# Fitting a helical minibinder to a phage protein

The site on this phage protein posed a problem of mixed chemistry. Its helices displayed aromatic and aliphatic side chains among glutamines and charged residues, so a binder had to cover greasy surface without leaving polar groups cut off from both water and hydrogen-bond partners.

Target sequence: MCKQTLKEVVKEMCKEFPGGRSAMSGALGISETTFNNKLYEKNGCRFFESDELEAMEELSGTKLLVEYHMMRHGITPAVKIEAESLDVVELFDIQMRLGAMQGALSVLIKDSISDGALTPDETKAIYRKMEKVFAYALGFVGSLESVYGIKQ

Starting binder, 72 residues: SEELRRQIDALLRELRRLLEGLWREAQRAQAQGASEETNRRDILNGGRVAVRALELLLQVVALADEDRRESQ

Predicted complex (target, then binder):
Amino acid sequence: MCKQTLKEVVKEMCKEFPGGRSAMSGALGISETTFNNKLYEKNGCRFFESDELEAMEELSGTKLLVEYHMMRHGITPAVKIEAESLDVVELFDIQMRLGAMQGALSVLIKDSISDGALTPDETKAIYRKMEKVFAYALGFVGSLESVYGIKQ
Amino acid sequence: SEELRRQIDALLRELRRLLEGLWREAQRAQAQGASEETNRRDILNGGRVAVRALELLLQVVALADEDRRESQ
């Protein structure tokens, strides 16, 4: 079963950091060559240690490493909405995220229809993505239920 | 308003049931494995229902925004 790897997480954190991989390596105090050797485990270099991964997450201003570990354990990311602080910025951000999820799922469905026969591995990957989308959406529902005092 | 909050409550209850059902279906489908033809049909059907569920969730967010404006 195909899962997001820590290598992919590191690449994504670099994309979110101003100046990309080059700037990230500098922030860690290593050359970009050493960074790439760690990333691809070449020239006797081991992959990044936990403290390096955590530093990259902090520097990138993301929660990608936390989300990686949460998804591996089947834990749903939750959107926290405060009852007395539903503001237009939070609601707009939520609307944009749900729209993006809807669009991404529609593309996945279209691609599934357009392709020839799906392999068992491709099918599992699609259902795994669907499961993650539904779990995230359930997190949204739970947050809104909390705002409106609805008990489950 | 009270009417808006009642509508939100009803939609959230419906959405939870729908999403939990879709989640369990996706878990079952991952575990079982099926013919490629069956999987295509199931993906199409599940995907269509999932898009509808996200549309309903967007409606809930819109109602929550309206409720916020009315409450100030």

All structures and binding effects described here were computed, and none was measured in an experiment.

The starting binder laid two helices along the site. Helix 1 ran from target Y148 and I150, past L138 and F134, to E131 and Y127. Helix 2 returned from target L118 and T123, past Q102 and Q95, to L91 and V88. Each variant was built on the best design so far and compared with it.

## Variant 1: N to Q at position 39

This swap was predicted to leave binding about the same. Binder N39, early in helix 2, had rested against target T123, whereas glutamine, with the same amide on a longer chain, found no lasting partner. That contact alone therefore seemed to be worth little. The starting design remained the best so far.

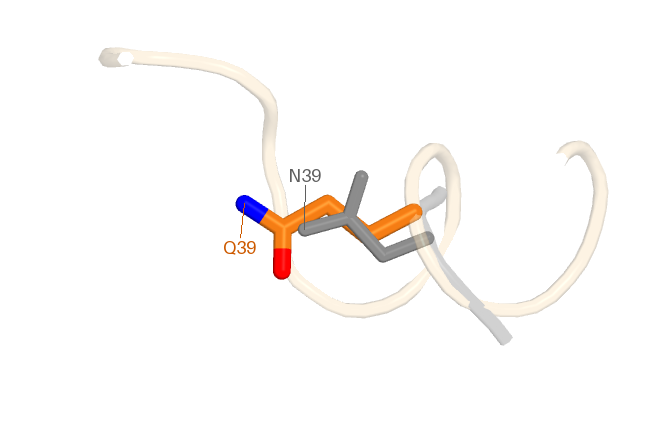
N to Q at position 39, with the old binder laid onto the new pose, the old side chain gray and the new one orange; target residues, blue in close-ups, were too distant to draw here. These views use one predicted model apiece and draw its polar contacts as dashes; a bond that most other predictions lack is treated as absent in the text.

## Variant 2: L to S at position 58

With serine at this helix 2 position, the binder was predicted to bind more tightly. Leucine had lain against target Q95 and L98, while serine only grazed Q95. Elsewhere, binder N39 gained a hydrogen bond to target Y127, and binder D9 and E36 bonded to the target backbone at I150 and L118, respectively.

A small polar residue may have suited the neighbouring glutamine or let the helices settle differently, though the local contacts alone did not explain the gain. S58 was carried forward.

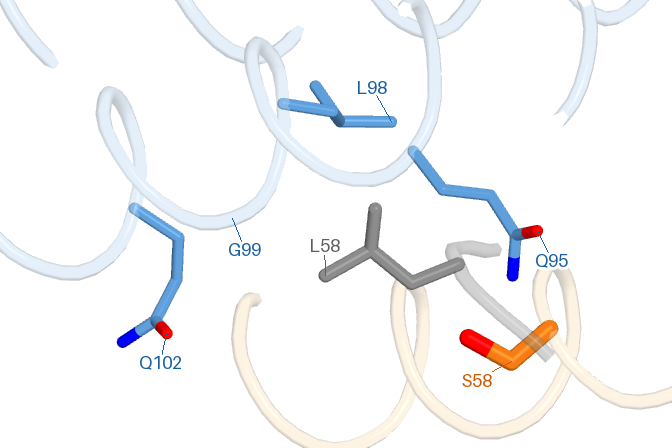
L to S at position 58, with target Q95, L98, G99 and Q102.

## Variant 3: Q to M at position 30

Methionine here was predicted to be harmful. Binder Q30, late in helix 1, had leaned on target Y127 and hydrogen-bonded to E131. Methionine touched both, and target R128 as well, but could not supply the hydrogen bond. A nonpolar chain probably made a poor neighbour for these charged residues, despite its wider contact. Q30 stayed.

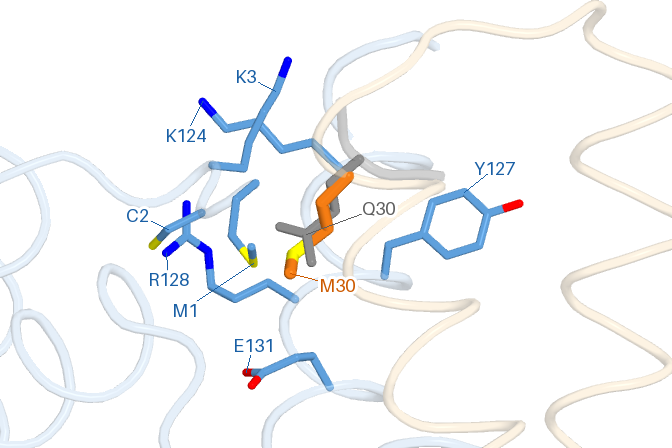
Q to M at position 30, with target residues including Y127, R128 and E131.

## Variant 4: R to F at position 13, Q to I at 30, N to Q at 39, R to V at 40

Together, these swaps were predicted to weaken binding greatly. The binder could not be placed reliably on the target, so its new contacts could not be interpreted.

Beforehand, binder R13 in helix 1 had only brushed target I150 and Q152. Binder Q30, N39 and R40 had hydrogen-bonded to target E131, Y127 and the G116 backbone, respectively. Disturbing those polar links at once was a plausible cause, but no single swap could be blamed. None was kept.

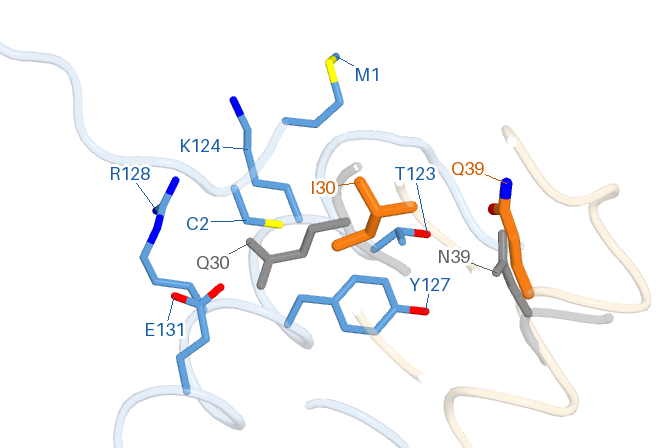
Q to I at position 30 and N to Q at position 39, with target residues including T123, Y127 and E131.

## Variant 5: D to V at position 42

The valine variant was predicted to bind much more tightly. Binder D42, in helix 2, had scarcely reached target Y127, whereas valine packed against it. Aspartate is costly to remove from water, while valine readily covers an aromatic ring, and that difference likely accounted for the gain. The improvement came even though binder D9 lost its hydrogen bond to the target backbone. V42 joined S58 in the best design so far.

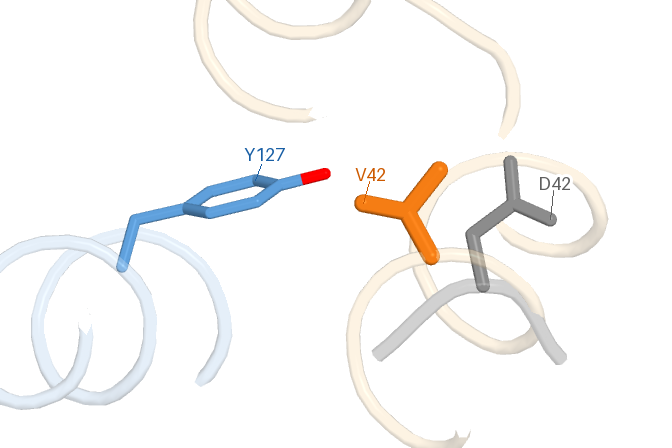
D to V at position 42 beside target Y127, with the old binder laid onto the new pose.

## Variant 6: D to P at position 9

This swap was predicted to be harmless, with no clear benefit. In helix 1, proline settled against target I150, which aspartate had only skimmed. Meanwhile, binder R5 lost contact with target Y148, and binder Q30 lost its hydrogen bond to target E131. Proline lacks the backbone NH that helices use for hydrogen bonding, so some strain may have offset the new packing. The best design so far was unchanged.

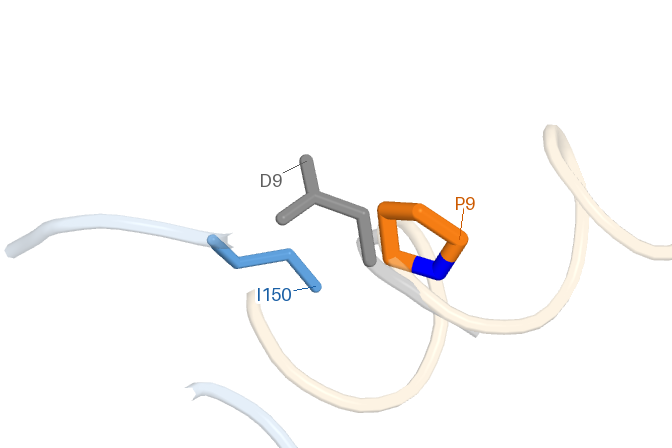
D to P at position 9, with target I150.

## Variant 7: A to W at position 26, N to S at 39, R to V at 40, A to L at 50

The combination was predicted to bind more weakly. In helix 1, binder W26 extended beyond alanine's contact with target Y127 to reach M130, E131 and F134. In helix 2, binder L50 made firmer contact with target V133.

However, binder S39 lost the hydrogen bond to target Y127, and binder V40 touched target L118 in place of arginine's links to I113 and the G116 backbone. The bond from binder Q30 to target E131 also disappeared. The added bulk apparently did not repay these losses, and the swaps were dropped.

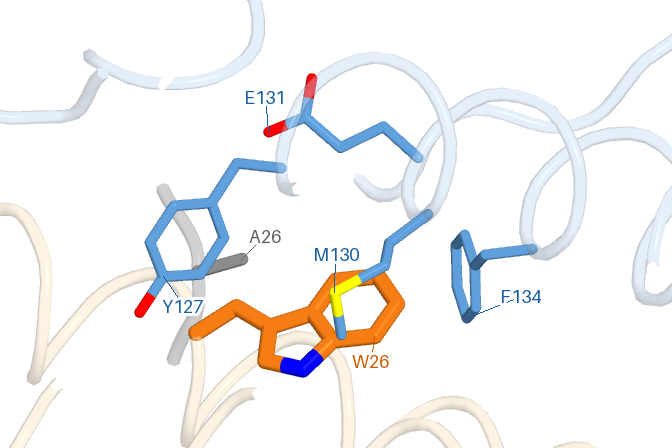
A to W at position 26, with target Y127, M130, E131 and F134.

## Variant 8: V to S at position 61

Predicted binding hardly moved with this swap. Late in helix 2, valine and serine both lay against target L91, and no contacts changed elsewhere. The position seemed to tolerate a small side chain of either polarity. V61 was retained.

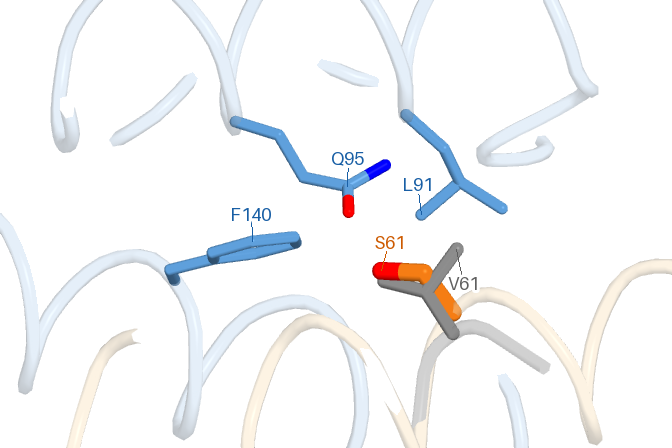
V to S at position 61, with target L91, Q95 and F140.

## Variant 9: Q to E at position 30

The glutamate variant was predicted to bind about as tightly as the best design so far. Binder E30 kept glutamine's contact with target Y127 and formed a salt bridge with target R128. It also put a negative charge near target E131, where glutamine had offered a hydrogen bond. Attraction and repulsion may have roughly cancelled, and Q30 stayed.

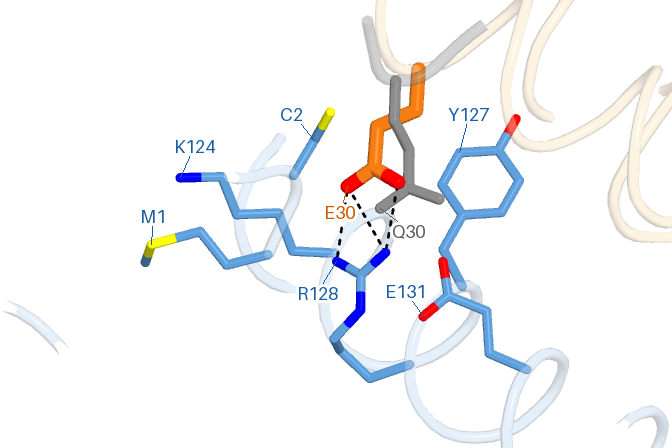
Q to E at position 30, with target residues including K124, Y127, R128 and E131.

## Variant 10: Q to E at position 32

Adding this charge was predicted to be harmless. Binder Q32, near the end of helix 1, had only glanced off target M1 and C2, and glutamate held no steady contact. Binder Q27 gained a hydrogen bond to target E131 without evident benefit. Position 32 was probably too peripheral to matter much, and the swap was not kept.

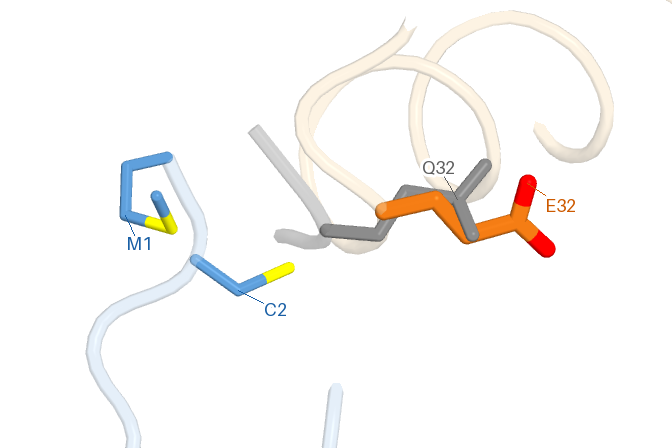
Q to E at position 32, with target M1 and C2.

## Variant 11: E to L at position 2, L to A at 22, N to Q at 39, I to V at 43

This variant was predicted to bind far more weakly. Binder position 2 stayed off the interface, binder A22 still met target F134, and binder Q39 kept a hydrogen bond to target Y127 while losing T123.

In helix 2, binder I43 had nestled among target I109, T123, I126, Y127 and M130. Valine, a carbon shorter, retained only I109 and I126. Underfilling this largely nonpolar pocket was a likely contributor, although that swap was never tested alone. The set was discarded.

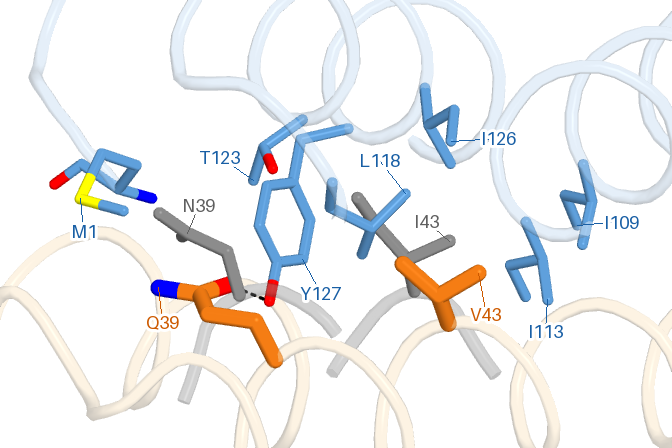
I to V at position 43 and N to Q at position 39, with target residues including I109, T123, I126 and Y127.

## Variant 12: D to P at position 9, L to A at 22, L to V at 54, D to V at 65

These swaps were predicted to be helpful as a group. Late in helix 2, binder V65 packed against target V88 and F92, where aspartate had merely grazed V88. Binder V54 kept leucine's contact with target L98 and exchanged G99 for Q102. In helix 1, binder P9 met target I150, binder A22 stayed on target F134, and binder W23 gained contacts with target E131, F134 and A135.

Replacing a carboxylate beside nonpolar surface echoed the swap at position 42, but the credit could not be assigned, and P9 alone had been neutral. All four swaps were carried forward.

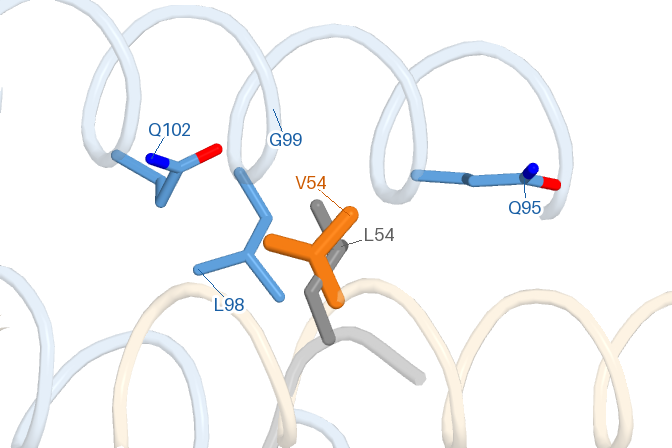
L to V at position 54, with target Q95, L98, G99 and Q102.

## Variant 13: A to P at position 22, Q to K at 30, N to H at 39, G to Y at 46

Weaker binding was predicted for this set. Binder K30 formed a salt bridge with target E131, and binder H39 preserved the hydrogen bond to target Y127. In helix 2, binder Y46 reached target L105 and M130, bonding to the latter's backbone, where glycine had made little contact.

On the other hand, binder P22 lost target F134, and the adjacent binder W23 lost target A135 and L138. Proline well inside helix 1 may have distorted this stretch enough to outweigh the gains. None of the swaps was adopted.

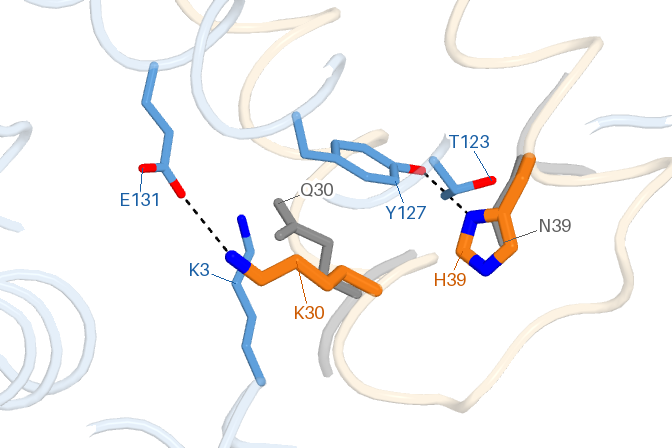
N to H at position 39 and Q to K at position 30, with target K3, T123, Y127 and E131.

## Variant 14: I to Y at position 8, A to Y at 26, L to V at 44, D to V at 67

This group was predicted to be harmful. Binder Y8 added hydrogen bonds to the target backbone at L144 and Y148, and binder Y26 bonded to target E131 and reached M71. Binder V67, late in helix 2, picked up target I150.

Yet shortening binder L44 loosened its contact with target I113, and binder L12 and R16 both lost target V141. The bulky tyrosines may have pushed helix 1 off its existing packing, though their effects were not isolated. The best design so far stood.

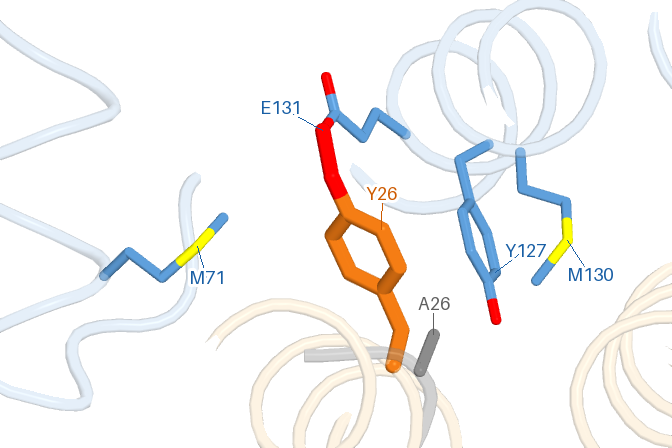
A to Y at position 26, with target M71, Y127, M130 and E131.

## Variant 15: Q to F at position 30, L to F at 44, A to S at 50, V to I at 60

The resulting binder was predicted to bind more weakly. Binder F30 kept target Y127 and reached M1, C2 and K3, but gave up the hydrogen bond to E131. In helix 2, binder F44 lost target I113, binder S50 remained as marginal as alanine, and binder I60 gained target F140.

Binder W23 also lost target E131, A135 and L138. The new contacts at the target's N terminus were perhaps poor substitutes for those on its helices. These swaps were left behind.

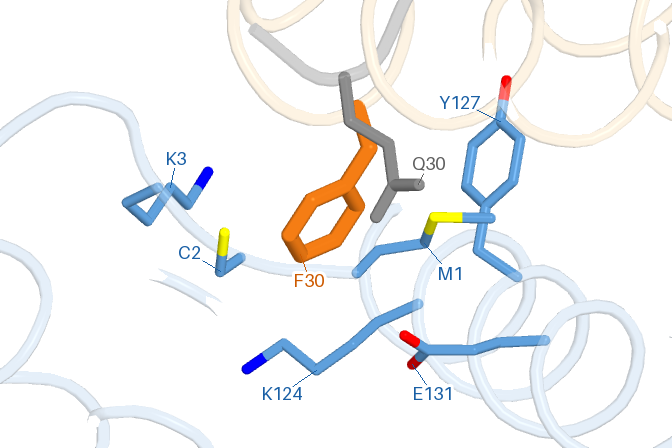
Q to F at position 30, with target residues including M1, C2, K3, Y127 and E131.

## Variant 16: W to Y at position 23

Tyrosine was predicted to make little difference to binding. Like tryptophan at this helix 1 position, it covered target T76, P77, E131 and F134, although it no longer reached A135 or L138. The smaller aromatic ring apparently covered enough of the patch. W23 was retained.

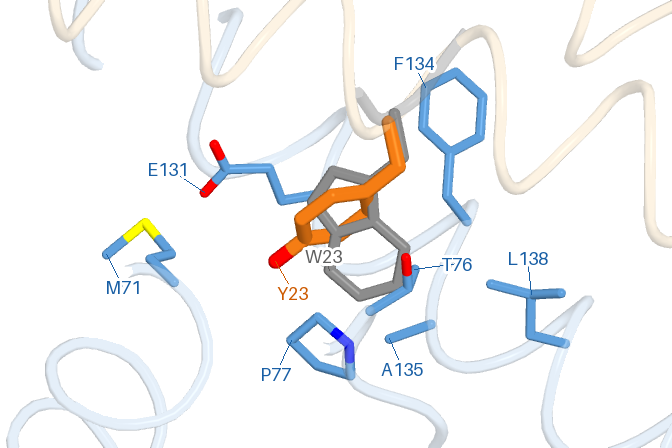
W to Y at position 23, with target residues including T76, P77, F134, A135 and L138.

## The final design

Variant 12 was the best overall and was predicted to bind far more tightly than the start. It carried D to P at position 9, L to A at 22, D to V at 42, L to V at 54, L to S at 58 and D to V at 65.

Final sequence: SEELRRQIPALLRELRRLLEGAWREAQRAQAQGASEETNRRVILNGGRVAVRAVELLSQVVALAVEDRRESQ

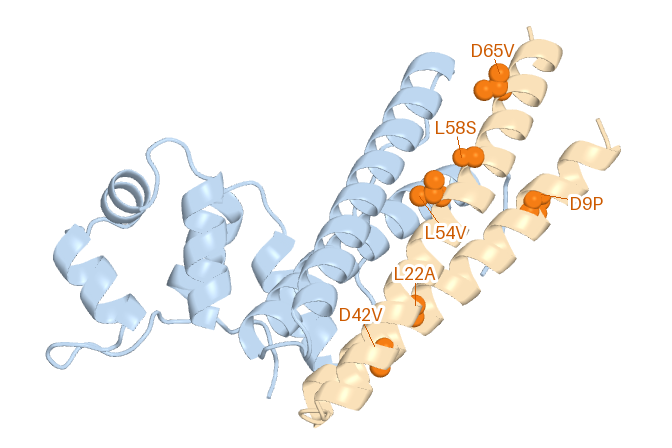
The whole final complex, with the target pale blue, the binder pale orange and the side chains that differ from the start as orange spheres.

## What this target wanted from a binder

The predictions favored close nonpolar packing around target Y127. Valine in place of aspartate at binder position 42 gave the clearest single gain, and binder I43 filled the pocket beside target I109 and I126. An aromatic residue at binder position 23, either tryptophan or tyrosine, covered target F134, while binder L12 and L19 continued the packing along that target helix. Binder V65 against target V88 and F92 fitted the same pattern, but was supported only as part of a group.

Polar side chains were favored near the target's polar groups. Serine outranked leucine at binder position 58 and hydrogen-bonded to target Q95 in the final model. Glutamine or glutamate suited binder position 30, beside target R128 and E131. The final design also kept binder N39 bonded to target Y127 and binder R16 paired with target E145.

The predictions argued against methionine at binder position 30. Less certainly, because the swaps came in groups, they disfavored shortening I43, replacing R40 or L44, and placing proline at 22 or a large aromatic at 26. Overall, they favored modest side chains that matched the local chemistry and preserved the surrounding fit.